Substitutions in an antibody Fv designed against a bacterial TfoX N-terminal domain-containing protein

The target, a bacterial TfoX N-terminal domain-containing protein: MPNDHQKPKPKKAKIKDPNAEHFFQLLDAQSPTTSRAMFGGYGFYSEGGPMYALYAIDQVYFKVDDANRPHFESAGQGPFIWDGGEKPTAMSYFSIPSEDWQNPDKLIEWITLAQQAADRAAAKNPKKKPRKIP

The starting Fv, numbered sequentially along each chain: VH: QVQLVQSGAEMKKPGASVKVSCKASGYTFEDHDIHWVRQAPGQGLEWMGWIFPELDLTNYAQKFQDWVTMTRDTSINTAYMELRLRSDDTAVYYCAREVEEDEVPGLADWGQGTLVTVSS VL: DIQMTQSPSFLSASVGDRVTITCRASQGIKNYLAWYQQKPGKAPKLLIYAASILQRGVPSRFGGSGSGTEFTLTISSLQPEDFATYYCQQRLGKTSTFGPGTKVEIK

Backbone model:
């Protein structure tokens, strides 16, 4: 089947990694989310918009910029460290407290912070557009 | 139509570096891993690594860890592979776009290859 | 590191023959295996992904099977244009490995 060529692929398949599928369902329940397999993990996207979270090495990390970083740091959270390249690199994607995955009110707050950071980044890139806000 | 167009052939000496470019068109460049694969004359395919352009995220084969650098410029949809050359690095260097179907990836689109000749 | 082997390294066959090429992984890779065809002087061409699914535009005489550690590529009736070298590739997780290749010559 074609992928990515001029025609968007319908989003209907379950994520094959059960742990990633679990996190995807938690995110999608709070805010419409799509996923794509890449870099040996998954990117999680606002529906019709930019990537706001990623799944790598059995964990999910949320997009961070200067505006939202204090929220993550105040909760004791830090960056995903990638070590597949020349040297370990701190990514602008941070964890959230593990207990907040089971708290919908907290989880939607984290999702919103990440989506806003992704939208700000997309607004600076003329090739990308932020998600449409209802 | 997806296309990956690579830079032209290079002739180099051991100890020099080469930087091969791969200009992409026909898809959203940032959204797919670009792999680099080389092939020495008469030999098989050898995977070197990939870059995910959206995040500037790279992953190298252990053999190339201290020798290769993969970069990209998202403003011109171009991936780069730079290699510090040794005498046995003569090969054709390919870029390839990874796509997934049912979350199982494959290298569906390939550049035309770039011959790098290293001679002492 | 996941190592890949292929057998045979080389085969010679007649037009119309059924050809089977085997690929073996040093550890389980589920169905994260692809097959490529490469003709002299050309870039590789994706034939099969997910161990068994034909890439669009690939003739139906090509088929793939297997999972885990053992995989096969079958050409049900070899054609003159199938003279090429065939490579398997594993892509489990964040790294990848190609098999050493199988060169197919037409008698």
């Amino acid at each position: 089947m074609p992928n990515d060529h001029q025609k968007p692929k319908p989003k209907k398949a379950k994520i094959k990694d059960p742990n990633a599928e679990h996190f995807f369902q938690l995110l999608d329940a709070q805010s419409p989310t799509t996923s794509r397999a890449m870099f040996g993990g998954y990117g999680f996207y606002s529906e019709g918009g930019p990537m706001y979270a990623l799944y790598a090495i059995d964990q999910v990390y949320f997009k961070v910029d200067d505006a939202n970083r204090p929220h993550f740091e105040s909760a004791g959270q830090g960056p995903f460290i990638w070590d597949g390249g020349e040297k370990p690199t701190a990514m602008s994607y941070f964890s959230i407290p593990s207990e907040d995955w089971q708290n919908p009110d907290k989880l939607i707050e984290w999702i919103t912070l990440a989506q806003q950071a992704a939208d700000r980044a997309a607004a600076k890139n003329p090739k990308k557009k932020p998600r449409k806000i209802p | 139509q997806v296309q990956l167009v690579q830079s032209g052939a290079e002739m180099k000496k051991p100890g020099a570096s080469v930087k091969v470019s791969c200009k992409a068109s026909g898809y959203t460049f940032e959204d797919h891993d670009i792999h680099w694969v080389r092939q020495a004359p008469g030999q098989g395919l050898e995977w070197m690594g990939w870059i995910f352009p959206e995040l500037d995220l790279t992953n190298y084969a252990q053999k190339f860890q201290d020798w290769v650098t993969m970069t990209r410029d998202t403003s011109i949809n171009t991936a780069y592979m730079e290699l510090r050359l040794r005498s046995d690095d003569t090969a054709v260097y390919y870029c390839a776009r990874e796509v997934e179907e049912d979350e199982v990836p494959g290298l569906a689109d390939w550049g035309q290859g770039t011959l790098v000749t290293v001679s002492s | 590191d996941i190592q890949m082997t292929q057998s045979p390294s080389f085969l010679s066959a007649s037009v119309g023959d059924r050809v089977t090429i085997t690929c073996r992984a040093s550890q389980g890779i589920k169905n994260y295996l692809a097959w490529y065809q490469q003709k002299p002087g050309k870039a590789p061409k994706l034939l099969i992904y997910a161990a068994s699914i034909l890439q669009r535009g690939v003739p139906s005489r090509f088929g793939g099977s297997g999972s885990g550690t053992e995989f096969t590529l079958t050409i049900s009736s070899l054609q003159p244009e199938d003279f090429a070298t065939y490579y398997c590739q594993q892509r489990l997780g964040k790294t990848s490995t190609f098999g050493p290749g199988t060169k197919v010559e037409i008698k």

All structures and binding outcomes here were computed, and none was measured.

1. Heavy-chain p.Glu101Asp shortened an acidic CDR-H3 residue that had no stable contact with the target. The variant came out level with the starting design in the prediction and was not kept. Asp101 made no stable contact either, so the shorter reach probably mattered little.

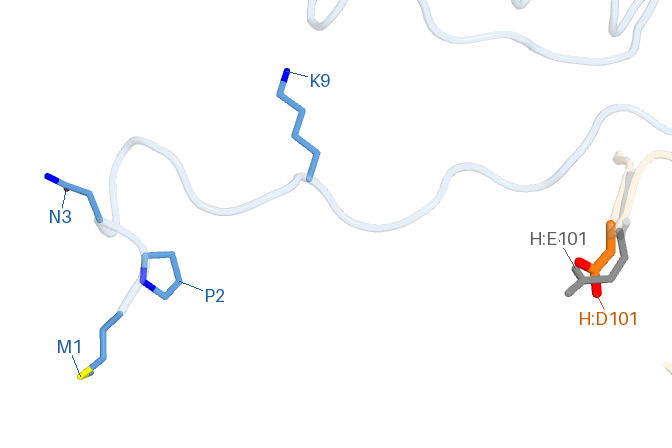
Heavy-chain p.Glu101Asp with target Met1, Pro2, Asn3 and Lys9, showing the old side chain in gray, the new one in orange and target residues in blue. Throughout, dashed lines are the polar contacts of just the one model drawn; the text follows the consensus of the predictions, so the two can differ.

2. Heavy-chain p.Val104Thr put a hydroxyl on a CDR-H3 residue that only grazed target Lys16. Predicted binding was essentially unchanged, and the starting design remained the current lead. Thr104 grazed the same lysine, while heavy-chain Asp31 came to rest against target Arg36. So marginal a contact apparently tolerated either polarity.

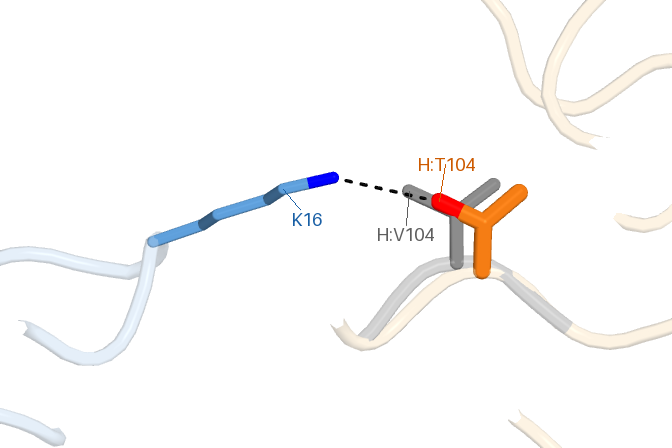
Heavy-chain p.Val104Thr with target Lys16.

3. Heavy-chain p.Phe52Tyr added a hydroxyl to the CDR-H2 ring that packed against target Met38 and Phe39. This was expected to hurt badly, and Phe52 stayed. The variant could not be placed on the target with confidence, leaving no contacts to interpret. The hydroxyl may have been crowded, or buried without a partner, in a nonpolar site.

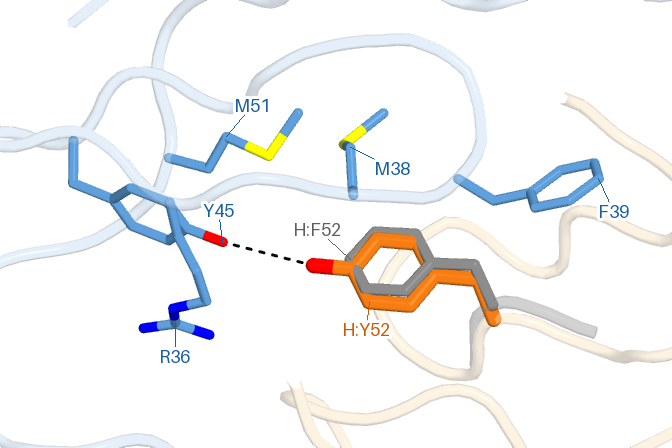
Heavy-chain p.Phe52Tyr with target Arg36, Met38, Phe39, Tyr45 and Met51.

4. Heavy-chain p.Glu30Gly removed a CDR-H1 side chain that formed a salt bridge with target Lys127 and lay against Lys128. The prediction barely moved, and the current lead stood. Gly30 had no lasting contact, and heavy-chain Thr74 and Asn77 lost their hydrogen bonds to Lys127, although the backbone of heavy-chain Ser75 gained one. Flexible lysines can find alternative partners, which may explain why the salt bridge was dispensable.

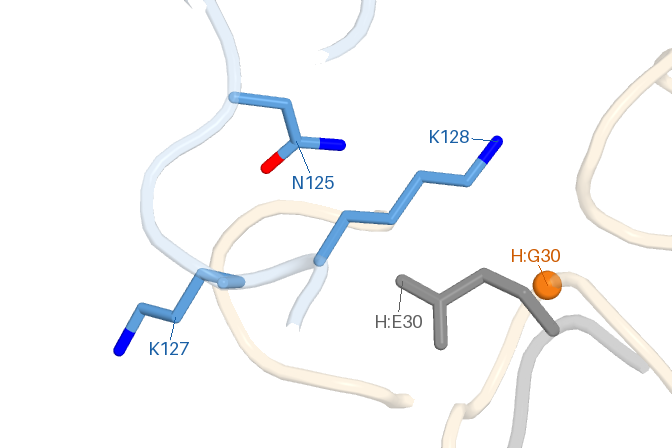
Heavy-chain p.Glu30Gly with target Asn125, Lys127 and Lys128.

5. Heavy-chain p.Phe52Trp enlarged the ring lying on target Met38 and Phe39. The variant was expected to be a weaker binder and was dropped. Trp52 packed on Met38 and Met51 but no longer on Phe39. Heavy-chain Thr74 gained a hydrogen bond to target Asn125, while heavy-chain His32, Asp33 and Tyr60 lost theirs to target Arg36, Phe39 and Gly84, respectively. The bulkier indole probably shifted how the Fv sat.

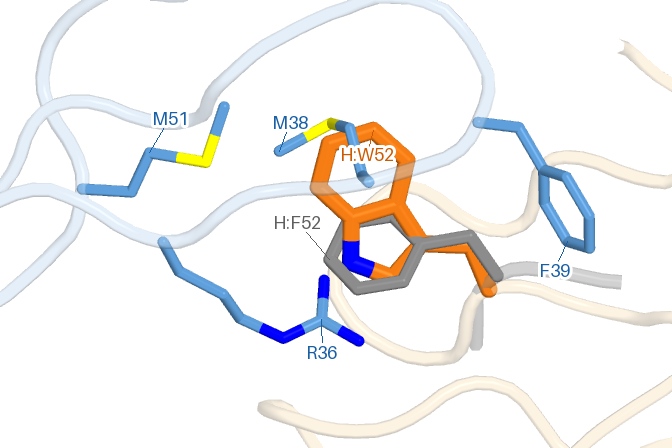
Heavy-chain p.Phe52Trp with target Arg36, Met38, Phe39 and Met51.

6. Heavy-chain p.Phe52Met swapped that same ring on target Met38 and Phe39 for a flexible nonpolar chain. It came out neither ahead nor behind in the prediction, so Phe52 was retained. Met52 packed on Met38 alone. Heavy-chain His32 and Asp33 again lost their hydrogen bonds and Glu30 left target Lys128, but heavy-chain Asp31 and Glu54 gained packing on target Arg36 and Met51, respectively. Nonpolar character and a suitable size seemed to matter more than aromaticity.

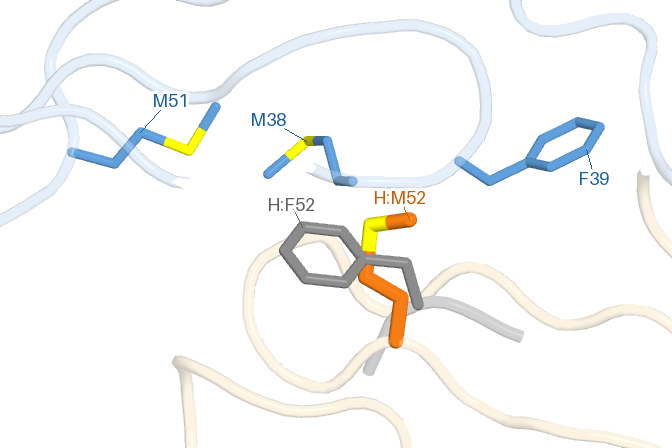
Heavy-chain p.Phe52Met with target Met38, Phe39 and Met51.

7. Heavy-chain p.Leu57Ala trimmed a CDR-H2 side chain that nestled against target Phe39, Trp82 and Met91. It was predicted to destabilize the complex severely and was discarded. No reliable binding pose emerged. A lone methyl group was presumably too short to fill the space among those three hydrophobic residues.

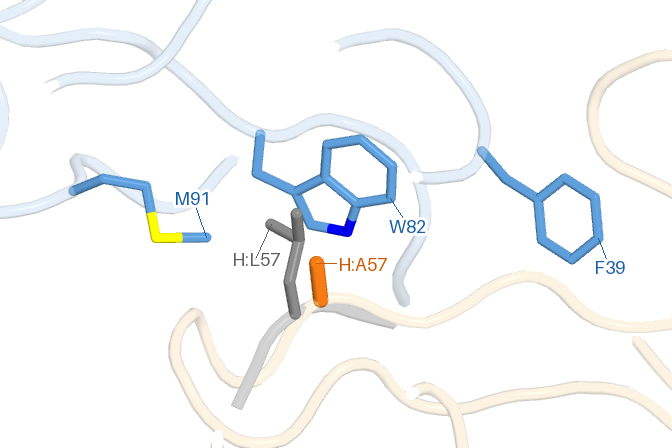
Heavy-chain p.Leu57Ala with target Phe39, Trp82 and Met91.

8. Heavy-chain p.Leu55Pro replaced the CDR-H2 leucine resting on target Met51 and Tyr93. This variant came out far behind in the prediction, leaving the current lead in place. Its position on the target was too uncertain to read contacts from. Proline both reaches less far and restricts the backbone, so lost packing, a distorted loop or both could have been responsible.

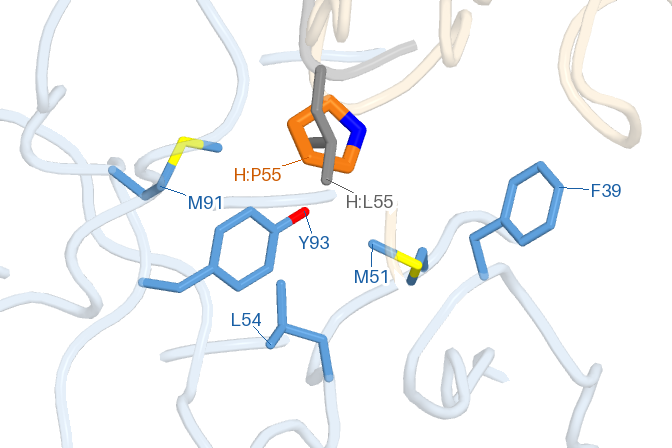
Heavy-chain p.Leu55Pro with target Phe39, Met51, Leu54, Met91 and Tyr93.

9. Heavy-chain p.Asp33Leu exchanged a CDR-H1 carboxylate, hydrogen-bonded to the backbone of target Phe39, for a nonpolar group of similar size. The variant was expected to be a much stronger binder and became the current lead. Leu33 packed on target Met38, and heavy-chain Phe52 and Glu54 both gained contact with target Met51, although heavy-chain Glu30 slipped off Lys128. Holding a charge beside this greasy patch had probably cost more than one hydrogen bond repaid.

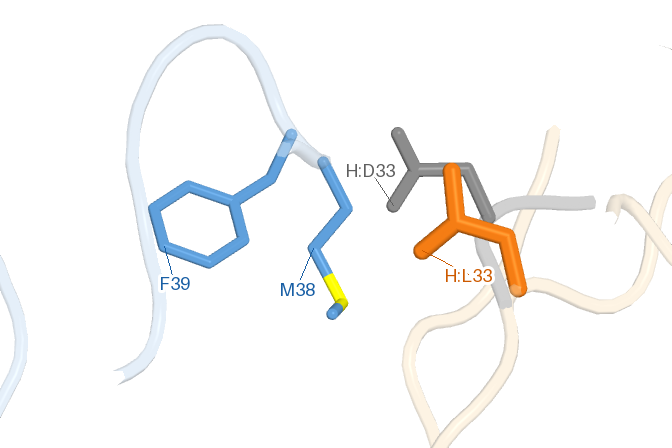
Heavy-chain p.Asp33Leu with target Met38 and Phe39.

10. Light-chain p.Tyr32Phe took the hydroxyl off a CDR-L1 residue that just brushed target Lys16. Against the current lead, now carrying heavy-chain Leu33, it was expected neither to help nor to hurt, and it was set aside. Phe32 made no persistent contact, suggesting that the original touch had contributed little.

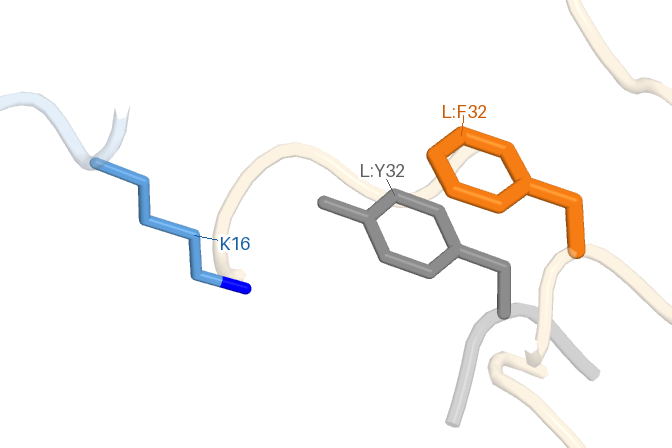
Light-chain p.Tyr32Phe with target Lys16.

11. Heavy-chain p.Phe52Asn put a small amide in place of the ring, which by then packed on target Met38, Phe39 and Met51. A large destabilization of the complex was predicted, and the substitution was rejected. Asn52 only skimmed Met38 and Phe39. Elsewhere, heavy-chain Asp31 gained a backbone hydrogen bond to target Arg36, Leu55 packed on target Phe39, and Asp102 formed a salt bridge with target Lys16. These apparently could not make up for the missing nonpolar bulk.

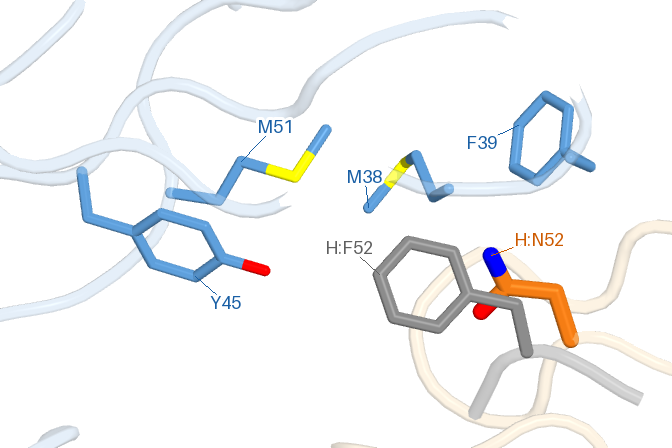
Heavy-chain p.Phe52Asn with target Met38, Phe39, Tyr45 and Met51.

12. Heavy-chain p.His32Trp enlarged a CDR-H1 residue that had only slight contact with target Arg36 in the current lead. The two designs were about even in the prediction, so His32 stayed. Trp32 packed on Arg36 and the backbone of heavy-chain Asp31 hydrogen-bonded to it, while heavy-chain Glu54 lost its packing on target Met51. Indoles often pair well with arginine, but here the gains and the loss may have cancelled.

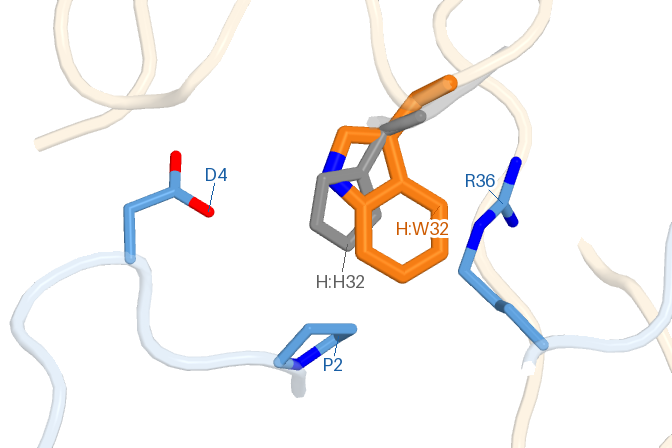
Heavy-chain p.His32Trp with target Pro2, Asp4 and Arg36.

13. Heavy-chain p.Leu33Tyr introduced an aromatic ring where the CDR-H1 leucine packed on target Met38. The variant fell far behind in the prediction, and Leu33 was kept. Tyr33 scarcely reached Met38 or Phe39, and heavy-chain Phe52 lost its packing on target Phe39 and Met51. The long, rigid side chain likely fitted poorly and pushed its neighbor away from the patch.

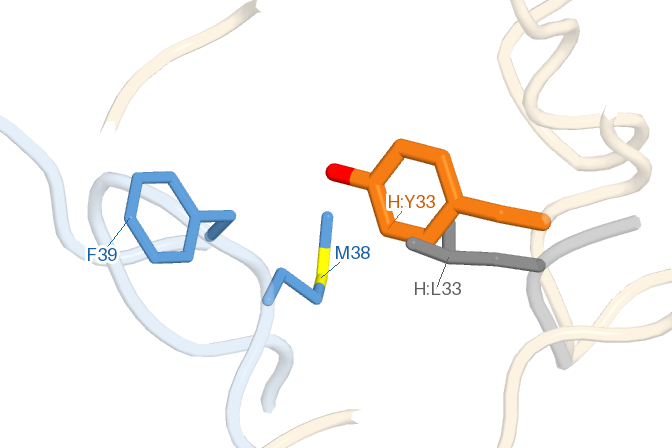
Heavy-chain p.Leu33Tyr with target Met38 and Phe39.

14. Heavy-chain p.Leu57Met placed a longer, unbranched chain at the CDR-H2 position contacting target Phe39, Trp82 and Met91. It was expected to help, and the variant became the current lead. Met57 kept all three partners, while heavy-chain Glu30 returned to target Lys128 and Asp102 gained a salt bridge with target Lys16. The unchanged local partners did not explain the gain, though a flexible thioether may have settled more snugly against the aromatic rings.

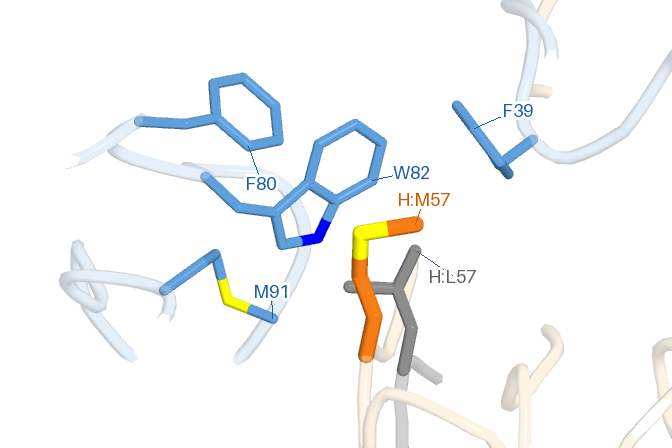
Heavy-chain p.Leu57Met with target Phe39, Phe80, Trp82 and Met91.

The best design overall carried heavy-chain p.Asp33Leu + p.Leu57Met and came out far ahead of the start, with a confidently predicted interface: VH: QVQLVQSGAEMKKPGASVKVSCKASGYTFEDHLIHWVRQAPGQGLEWMGWIFPELDMTNYAQKFQDWVTMTRDTSINTAYMELRLRSDDTAVYYCAREVEEDEVPGLADWGQGTLVTVSS VL: DIQMTQSPSFLSASVGDRVTITCRASQGIKNYLAWYQQKPGKAPKLLIYAASILQRGVPSRFGGSGSGTEFTLTISSLQPEDFATYYCQQRLGKTSTFGPGTKVEIK

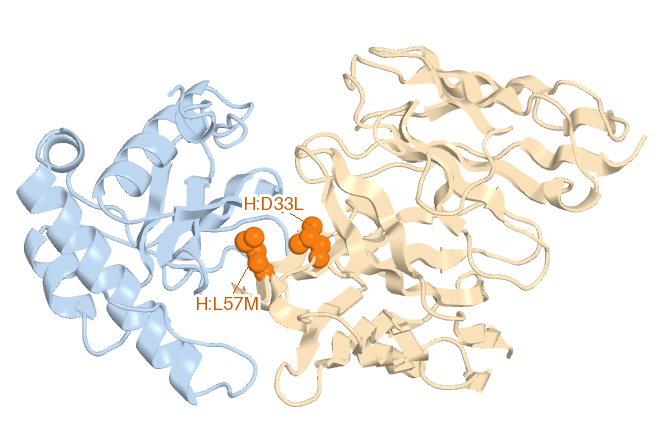
The whole final complex, with the target in pale blue, the binder in pale orange and the side chains that differ from the start as orange spheres.

The predictions favored a binder that covered target Met38, Phe39, Met51, Trp82, Met91 and Tyr93 with well-fitted nonpolar side chains, mostly from CDR-H2. On the heavy chain, that meant Phe at 52 (Met was tolerated in the starting design), Leu at 55, and Met in preference to Leu at 57. Position 33 did best with the compact, uncharged Leu, although its contact with Met38 was not evident in the final model, so part of its benefit may have come from removing the charge.

Around this core, heavy-chain Trp50 packed on target Phe39 and Trp82, the backbones of heavy-chain Thr58 and Tyr60 paired with the target's Trp82–Gly85 loop, and heavy-chain Glu54, Asp102 and Glu103 met target Lys128 and Lys16. None of these was varied, so their importance remained untested. Single substitutions at heavy-chain 30, 32, 101 and 104 and light-chain 32 made little predicted difference. The heavy-chain choices that the predictions disfavored were polar or oversized residues at 52, Asp or Tyr at 33, Pro at 55, and a side chain as small as Ala at 57.